# Reshaping a two-helix minibinder against an NTF2 family protein

The target was a nuclear transport factor 2 (NTF2) family protein from Actinomycetes, or possibly one domain of it: MPDIDELARGYLASWNESDPAARRALVDALWTDDARYADPIVSADGRQAIEDVMATAQRRFPGLVYRPAGKVDAHRHAARLTWELAPPGGPAVIIGLAVLITARDRLHRVYGFLDPVPVPVPVPVALPVGVSTAVPATAPATVPTGTLHQELNVDP

The starting design was a 63-residue minibinder: MSEREREREREERKRILRALIKRLEKEMKELKSSPDSGSPSSQYEYRIAEKLYDYIKPALEQV

Backbone model:
């Protein structure tokens, strides 16, 4: 029986499978027949629609592959998978997160999130400054550097 | 990673993002000008391409 790590690997493999018959076979093996996929761009109900989303993604991102970007974090029937879309061996251009929910040892619900590629605020380029620079790498998100309580104050 | 390596990666990302943007612009233009541009299917595909364009375009400005 596939464990959650095997399902996560198979999940990414299905997005990378360019042969339509092989991709559909992966979807049939990995997803429940009533599975749903949703992300901020598209949603799909059932295996055929899910496979169609993958086919469209390949058409839109030629030459890019999905690869894991960290460990799978899982408990019981739920997992969190971070992934990158990138040329093989190249830098990530899109980063995403998928929440994988299983039922009957298959993917039952998947919710995707896309994160902008984190552009670190450029470390203020050490322009050739002849003096020590106390240039912050980023403006702190918290203009005040007070206690964490103040910076974590979440308005109800 | 050295500063030169970071710069090469940034340039590579920039090239990839430009190519994606160009593909999306072409797709949106073709969908808009196609004979079935008013159909629900064509409008849906345009909306999806537009959402993806809106996601990617700002990333290019930051690379």

The site on the target was largely hydrophobic, including Ile41, Val42, Phe61, Pro91, Val93, Ile94 and Leu114, with positive charge at Arg59 and Arg60. The binder's first helix ran from target Pro91 past Phe61 to Arg60, while its second met target Ile41, Phe61 and Ile94.

All structures and outcomes here were computed predictions, untested by experiment. Each trial began from the current lead, the best design so far, and was compared with it.

## Trial 1: p.Glu9Asp and p.Arg13Lys

This variant was predicted to bind the target better. Binder Asp9 still lay against target Pro91, while binder Lys13 kept the arginine's contact with target Val93 but left Pro91. Both replacements shortened a side chain without changing its charge. The contacts did not explain the gain, but both were carried forward.

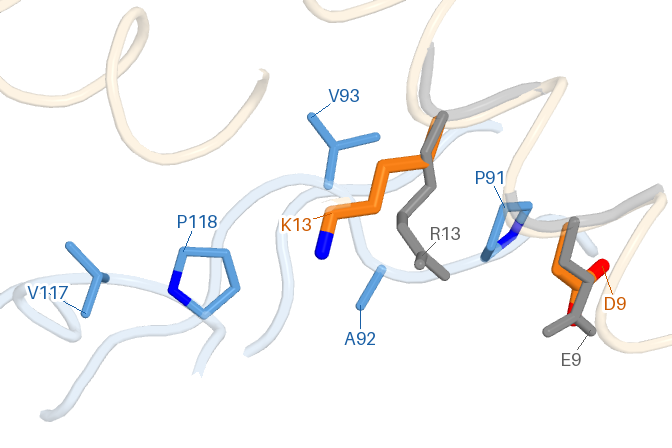
Replacements p.Glu9Asp and p.Arg13Lys near target Pro91 and Val93, with old side chains gray, new ones orange and target residues blue. In every panel, a dashed line is a polar contact in that particular model; the text goes by what most predictions agree on, which may be fewer bonds.

## Trial 2: p.Ile56Glu

Against the target, p.Ile56Glu made for a far worse predicted binder. Binder Ile56 had rested on target Ile94, and with glutamate the binder could not be placed reliably. Burying a charge against a hydrocarbon surface was probably too costly.

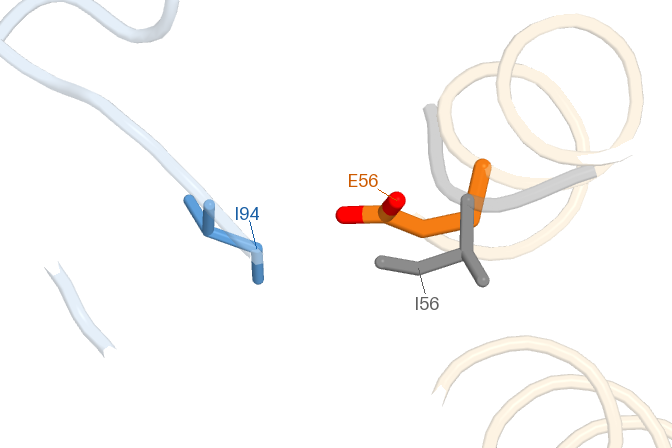
Replacement p.Ile56Glu beside target Ile94, overlaid on the earlier pose.

## Trial 3: p.Lys13Arg and p.Pro58Asp

Modelled binding after these replacements remained comparable. The binder shifted, and its restored Arg13 met target Pro91, Ala92 and Val117 instead of Val93. Binder position 58 had no consistent partner either way. The current lead stood.

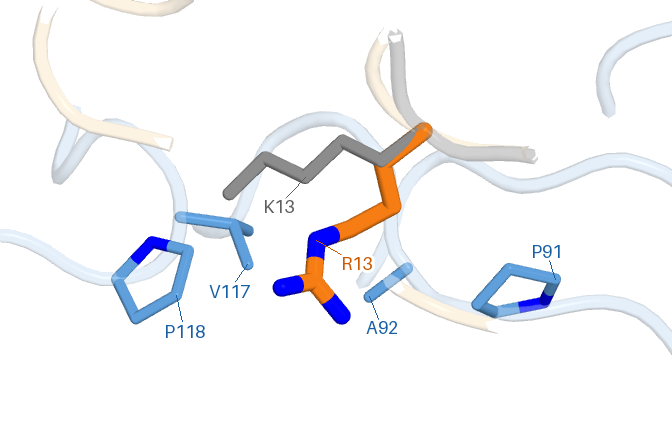
Replacement p.Lys13Arg near target Pro91, Ala92 and Val117, with the old binder overlaid on the new pose.

## Trial 4: p.Ile48His, p.Lys51Tyr, p.Tyr55Leu and p.Pro58Glu

For this set, the predicted outcome was a large loss of affinity. In a shifted pose, binder His48 traded target Val42 for Thr56, binder Tyr51 added target Pro40, and binder Glu58 found no lasting partner. Binder Leu55 kept target Leu114 but exchanged Ile94 for Pro116. Losing the aromatic ring at 55 may have mattered, though it was not tested alone.

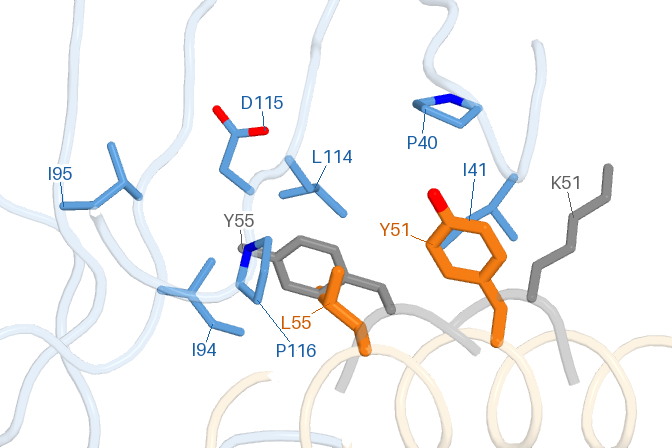
Replacements p.Tyr55Leu and p.Lys51Tyr among target Pro40, Ile41, Ile94 and Leu114.

## Trial 5: p.Leu20Trp, p.Arg23Glu, p.Ile56Leu and p.Gln62Tyr

Predicted affinity for this variant went down sharply. Binder Trp20 spread from target Phe61 onto neighbouring hydrophobic residues, and binder Tyr62 lay along target Val117 to Pro120. However, binder Glu23 lost the arginine's hydrogen bond to the target Arg59 backbone and its contact with Pro62. Binder Leu56 only grazed target Ile94, and binder Ile16 left target Leu64. The added aromatic surface apparently could not offset the disruption.

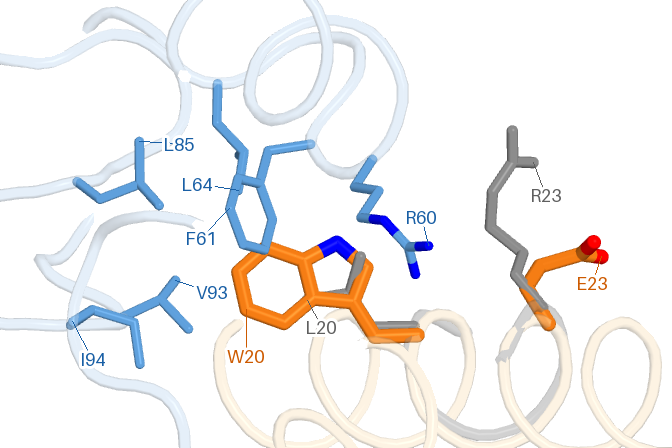
Replacements p.Leu20Trp and p.Arg23Glu near target Arg60, Phe61 and Leu64, with the old binder overlaid on the new pose.

## Trial 6: p.Leu17Tyr, p.Arg23Met, p.Ala49Leu and p.Gln62Glu

This variant was predicted to bind far worse, and no dependable pose emerged. Binder Leu17 had covered target Val93, and binder Arg23 had bonded to the target backbone, while binder Ala49 and Gln62 made only glancing contact. Crowding or the loss of arginine's hydrogen bond could have been responsible.

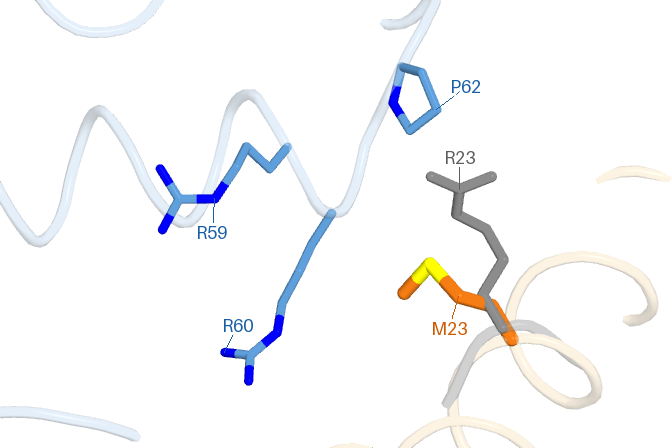
Replacement p.Arg23Met near target Arg59, Arg60 and Pro62, overlaid on the earlier pose.

## Trial 7: p.Leu20Phe

On its own, p.Leu20Phe made for a worse predicted binder. Binder Phe20 touched target Arg60 as well as Phe61, while binder Leu52 moved off target Phe61 onto Arg60. The larger ring seemed to displace a useful hydrophobic contact from the other helix.

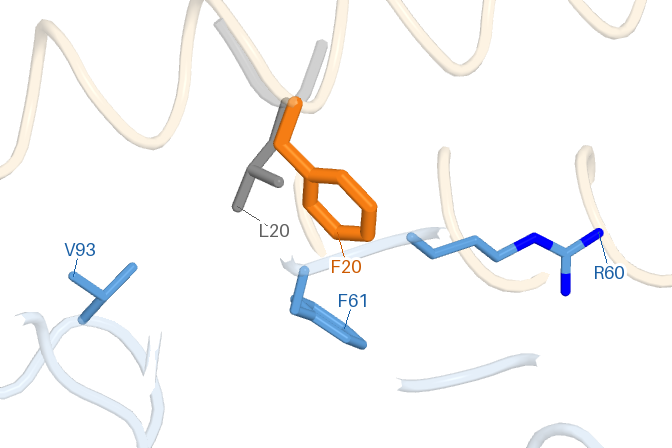
Replacement p.Leu20Phe beside target Arg60, Phe61 and Val93.

## Trial 8: p.Ser42Gly, p.Lys51Leu, p.Tyr53Lys and p.Gln62Asn

Computed binding after these replacements deteriorated. The pose shifted, with binder Leu51 still on target Ile41 and binder Asn62 losing a faint contact with target Val119. Binder positions 42 and 53 had no regular partners before or after. Glycine may have loosened the second helix, but the contacts gave no clear cause.

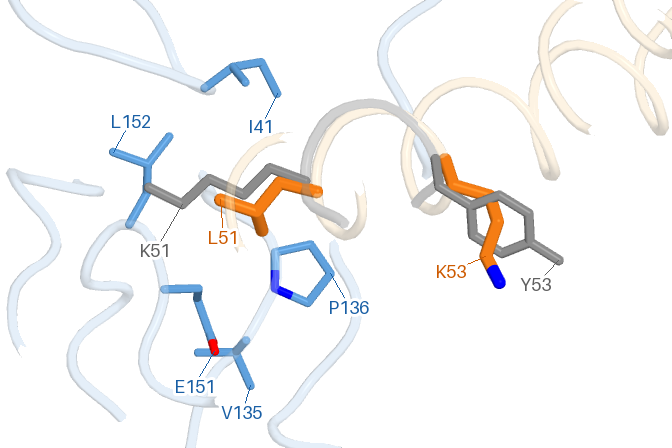
Replacements p.Lys51Leu and p.Tyr53Lys with target Ile41, Val135 and Glu151, the old binder overlaid on the new pose.

## Trial 9: p.Leu52Ile

For p.Leu52Ile, the prediction was essentially no change in affinity. Binder Ile52 kept target Phe61 and added Ile41, while binder Glu45 and Ile48 made new contacts with target Arg60. An equally sized hydrophobic residue apparently did the same job, and the current lead kept leucine.

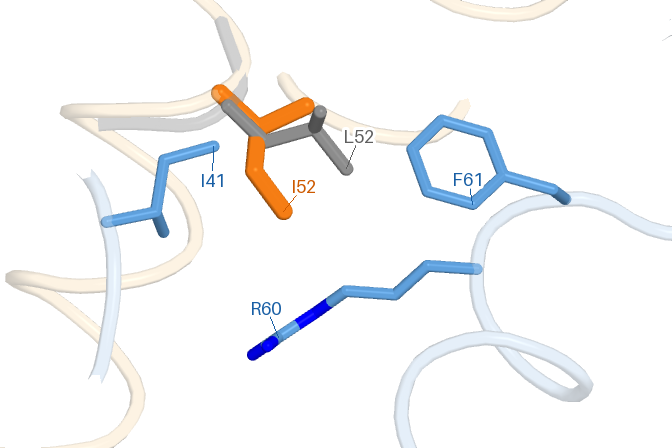
Replacement p.Leu52Ile near target Ile41, Arg60 and Phe61, with the old binder overlaid on the new pose.

## Trial 10: p.Ala59Leu

Predicted affinity for the p.Ala59Leu variant went up. Binder Ala59 had made no sustained contact, whereas leucine reached target Pro116. Covering the proline's nonpolar ring plausibly extended the hydrophobic interface. This variant became the current lead.

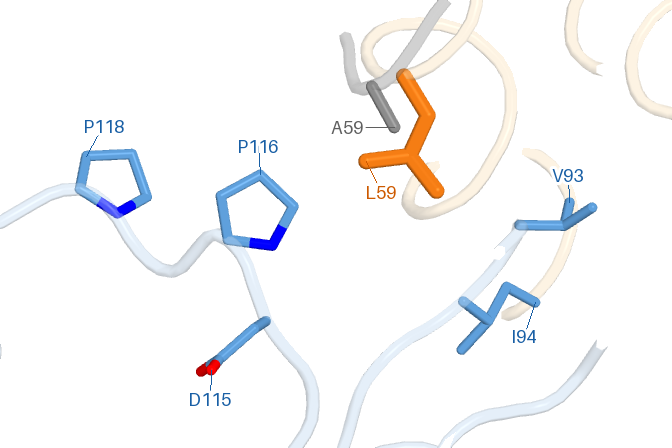
Replacement p.Ala59Leu near target Ile94, Pro116 and Pro118.

## Trial 11: p.Glu50Phe and p.Ile56Leu

This variant was predicted to bind about as well, and was not kept. Binder Leu56 settled on target Ile94, where the current lead's isoleucine had been brushing target Phe61. Binder position 50 stayed out of the interface. Set beside the glutamate trial, this suggested that hydrophobicity mattered more than exact shape at 56.

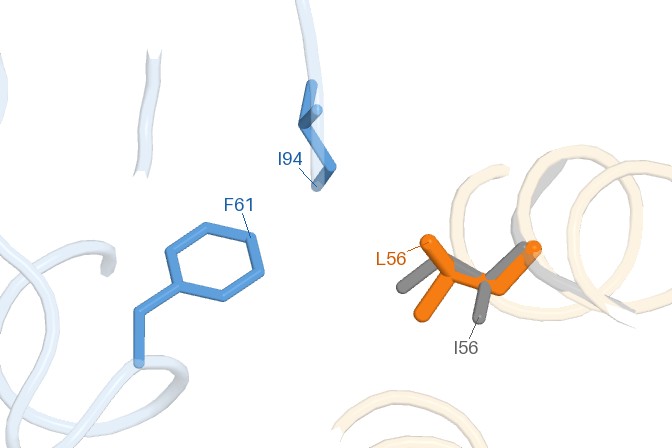
Replacement p.Ile56Leu beside target Phe61 and Ile94.

## Trial 12: p.Leu17Arg, p.Arg23Thr, p.Arg47Glu and p.Leu52Met

Together, these made for a far worse predicted binder. Binder Arg17 exchanged packing against target Val93 for a hydrogen bond to its backbone, and the short binder Thr23 lost target Pro62 and scarcely reached Arg60. Binder Met52 kept target Phe61 and added Ile41, while binder Glu47 stayed unengaged. Binder Glu27 gained a salt bridge to target Arg59 as binder Glu45 lost its own to Arg60. Poorer packing along the first helix was one possible cause.

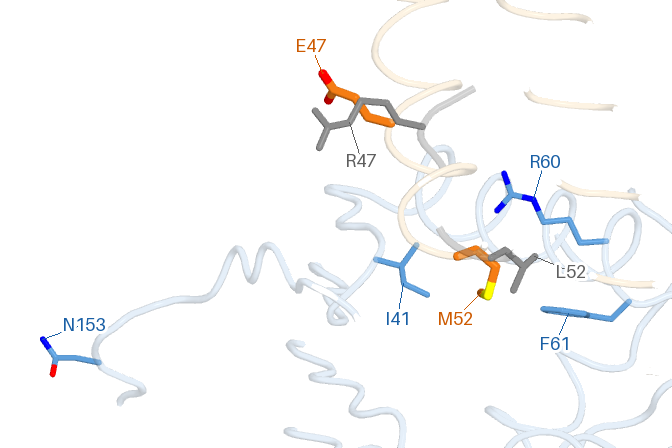
Replacements p.Leu52Met and p.Arg47Glu with target Ile41, Arg60, Phe61 and Asn153.

## Trial 13: p.Ile48Glu

Modelled binding after p.Ile48Glu remained comparable. Binder Glu48 kept target Val42 and took over the salt bridge to target Arg60 from binder Glu45. Target Ile41 passed to binder Leu52, and binder Glu27 paired with target Arg59. The new charge was probably tolerated because it had a partner, but the current lead stayed.

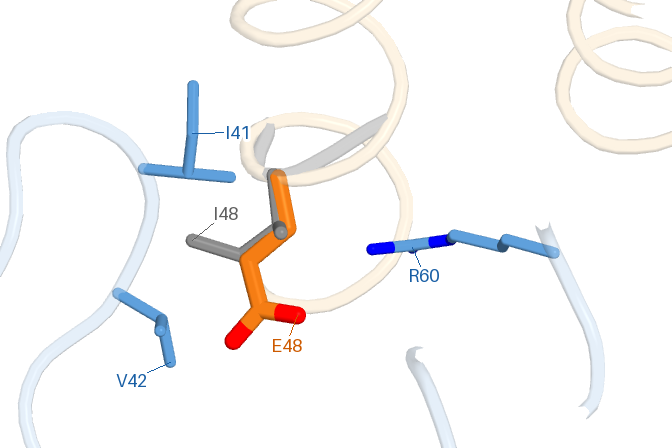
Replacement p.Ile48Glu near target Ile41, Val42 and Arg60, with the old binder overlaid on the new pose.

## Trial 14: p.Ser34Ala and p.Glu50Phe

For this pair, the predicted outcome was no appreciable change in affinity. Neither binder position 34, in the loop, nor 50, in the second helix, engaged the target before or after. The variant was set aside.

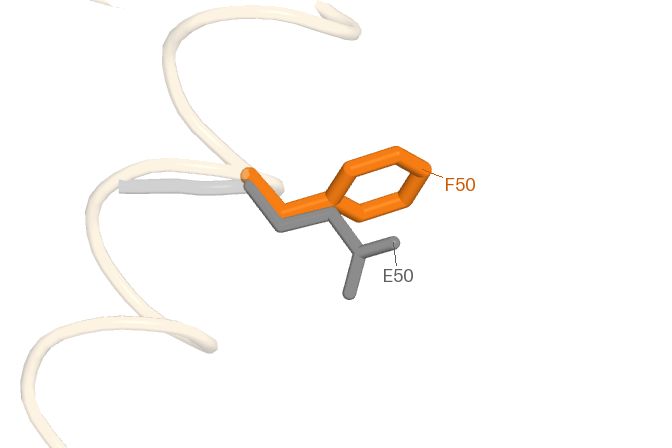
Replacement p.Glu50Phe, with no target residue near enough to draw.

## Trial 15: p.Lys13Arg, p.Arg23Met, p.Tyr55Met and p.Leu59Glu

Predicted affinity for this variant fell steeply, and its placement became uncertain. Binder Lys13 had only skimmed the target, but binder Arg23 had lain against target Arg60 and Pro62. Binder Tyr55 had covered target Ile94 and Leu114 and hydrogen-bonded to the Asp115 backbone, which methionine could hardly reproduce. Binder Glu59 put charge where leucine had met target Pro116. Any of these could have contributed.

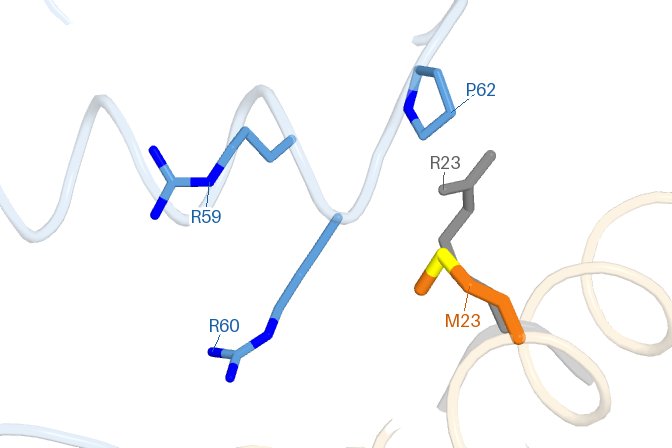
Replacement p.Arg23Met beside target Arg59, Arg60 and Pro62, superimposed on the earlier pose.

## Trial 16: p.Glu12Ile, p.Leu20Ala, p.Ile48Glu and p.Glu50Phe

This variant was predicted to bind better, and became the current lead. Binder Ile12 stayed on target Pro91, binder Ala20 still met target Phe61, and binder Leu24 gained target Arg60. Binder Glu48 brought the same rearrangement as in trial 13, while binder Phe50 remained outside the interface. Since those two replacements had looked neutral earlier, a nonpolar residue at 12 or less bulk at 20 may have helped, though neither was isolated.

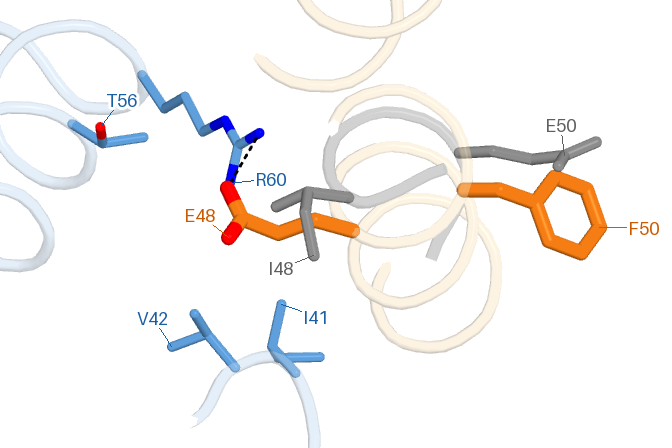
Replacements p.Ile48Glu and p.Glu50Phe with target Ile41, Val42 and Arg60.

## The final design

The trial 16 variant was the best overall, predicted to bind far better than the start. It carried p.Glu9Asp, p.Glu12Ile, p.Arg13Lys, p.Leu20Ala, p.Ile48Glu, p.Glu50Phe and p.Ala59Leu.

Its sequence was: MSERERERDREIKKRILRAAIKRLEKEMKELKSSPDSGSPSSQYEYREAFKLYDYIKPLLEQV

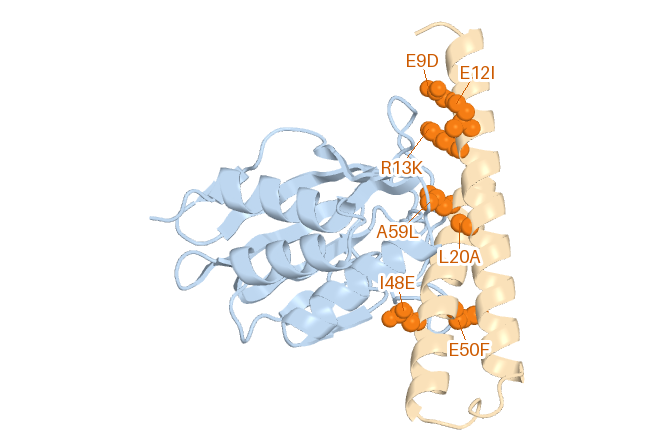
The final complex, with the target pale blue, the binder pale orange and side chains that differ from the start as orange spheres.

## What this target wants from a binder

The predictions favored an aliphatic core: binder Ile16 and Leu17 on target Val93, and leucine or isoleucine at binder 52 and 56 near target Phe61 and Ile94. Binder Tyr55 supplied both a ring and a hydrogen bond to the target backbone. Leucine at binder 59 was the only replacement to help alone, although its contact with target Pro116 was not evident in the final model.

Around that core, the favored design set binder Asp9, Ile12 and Lys13 against target Pro91, met the target's arginines with binder Glu27 and Glu48, and reached the nearby backbone with the long binder Arg23.

The predictions argued against aromatic bulk at binder 20, where alanine or leucine fitted, and against glutamate at 56. Every variant lacking binder Leu17, Arg23 or Tyr55 also fared far worse, always alongside other replacements, so keeping them was the cautious reading.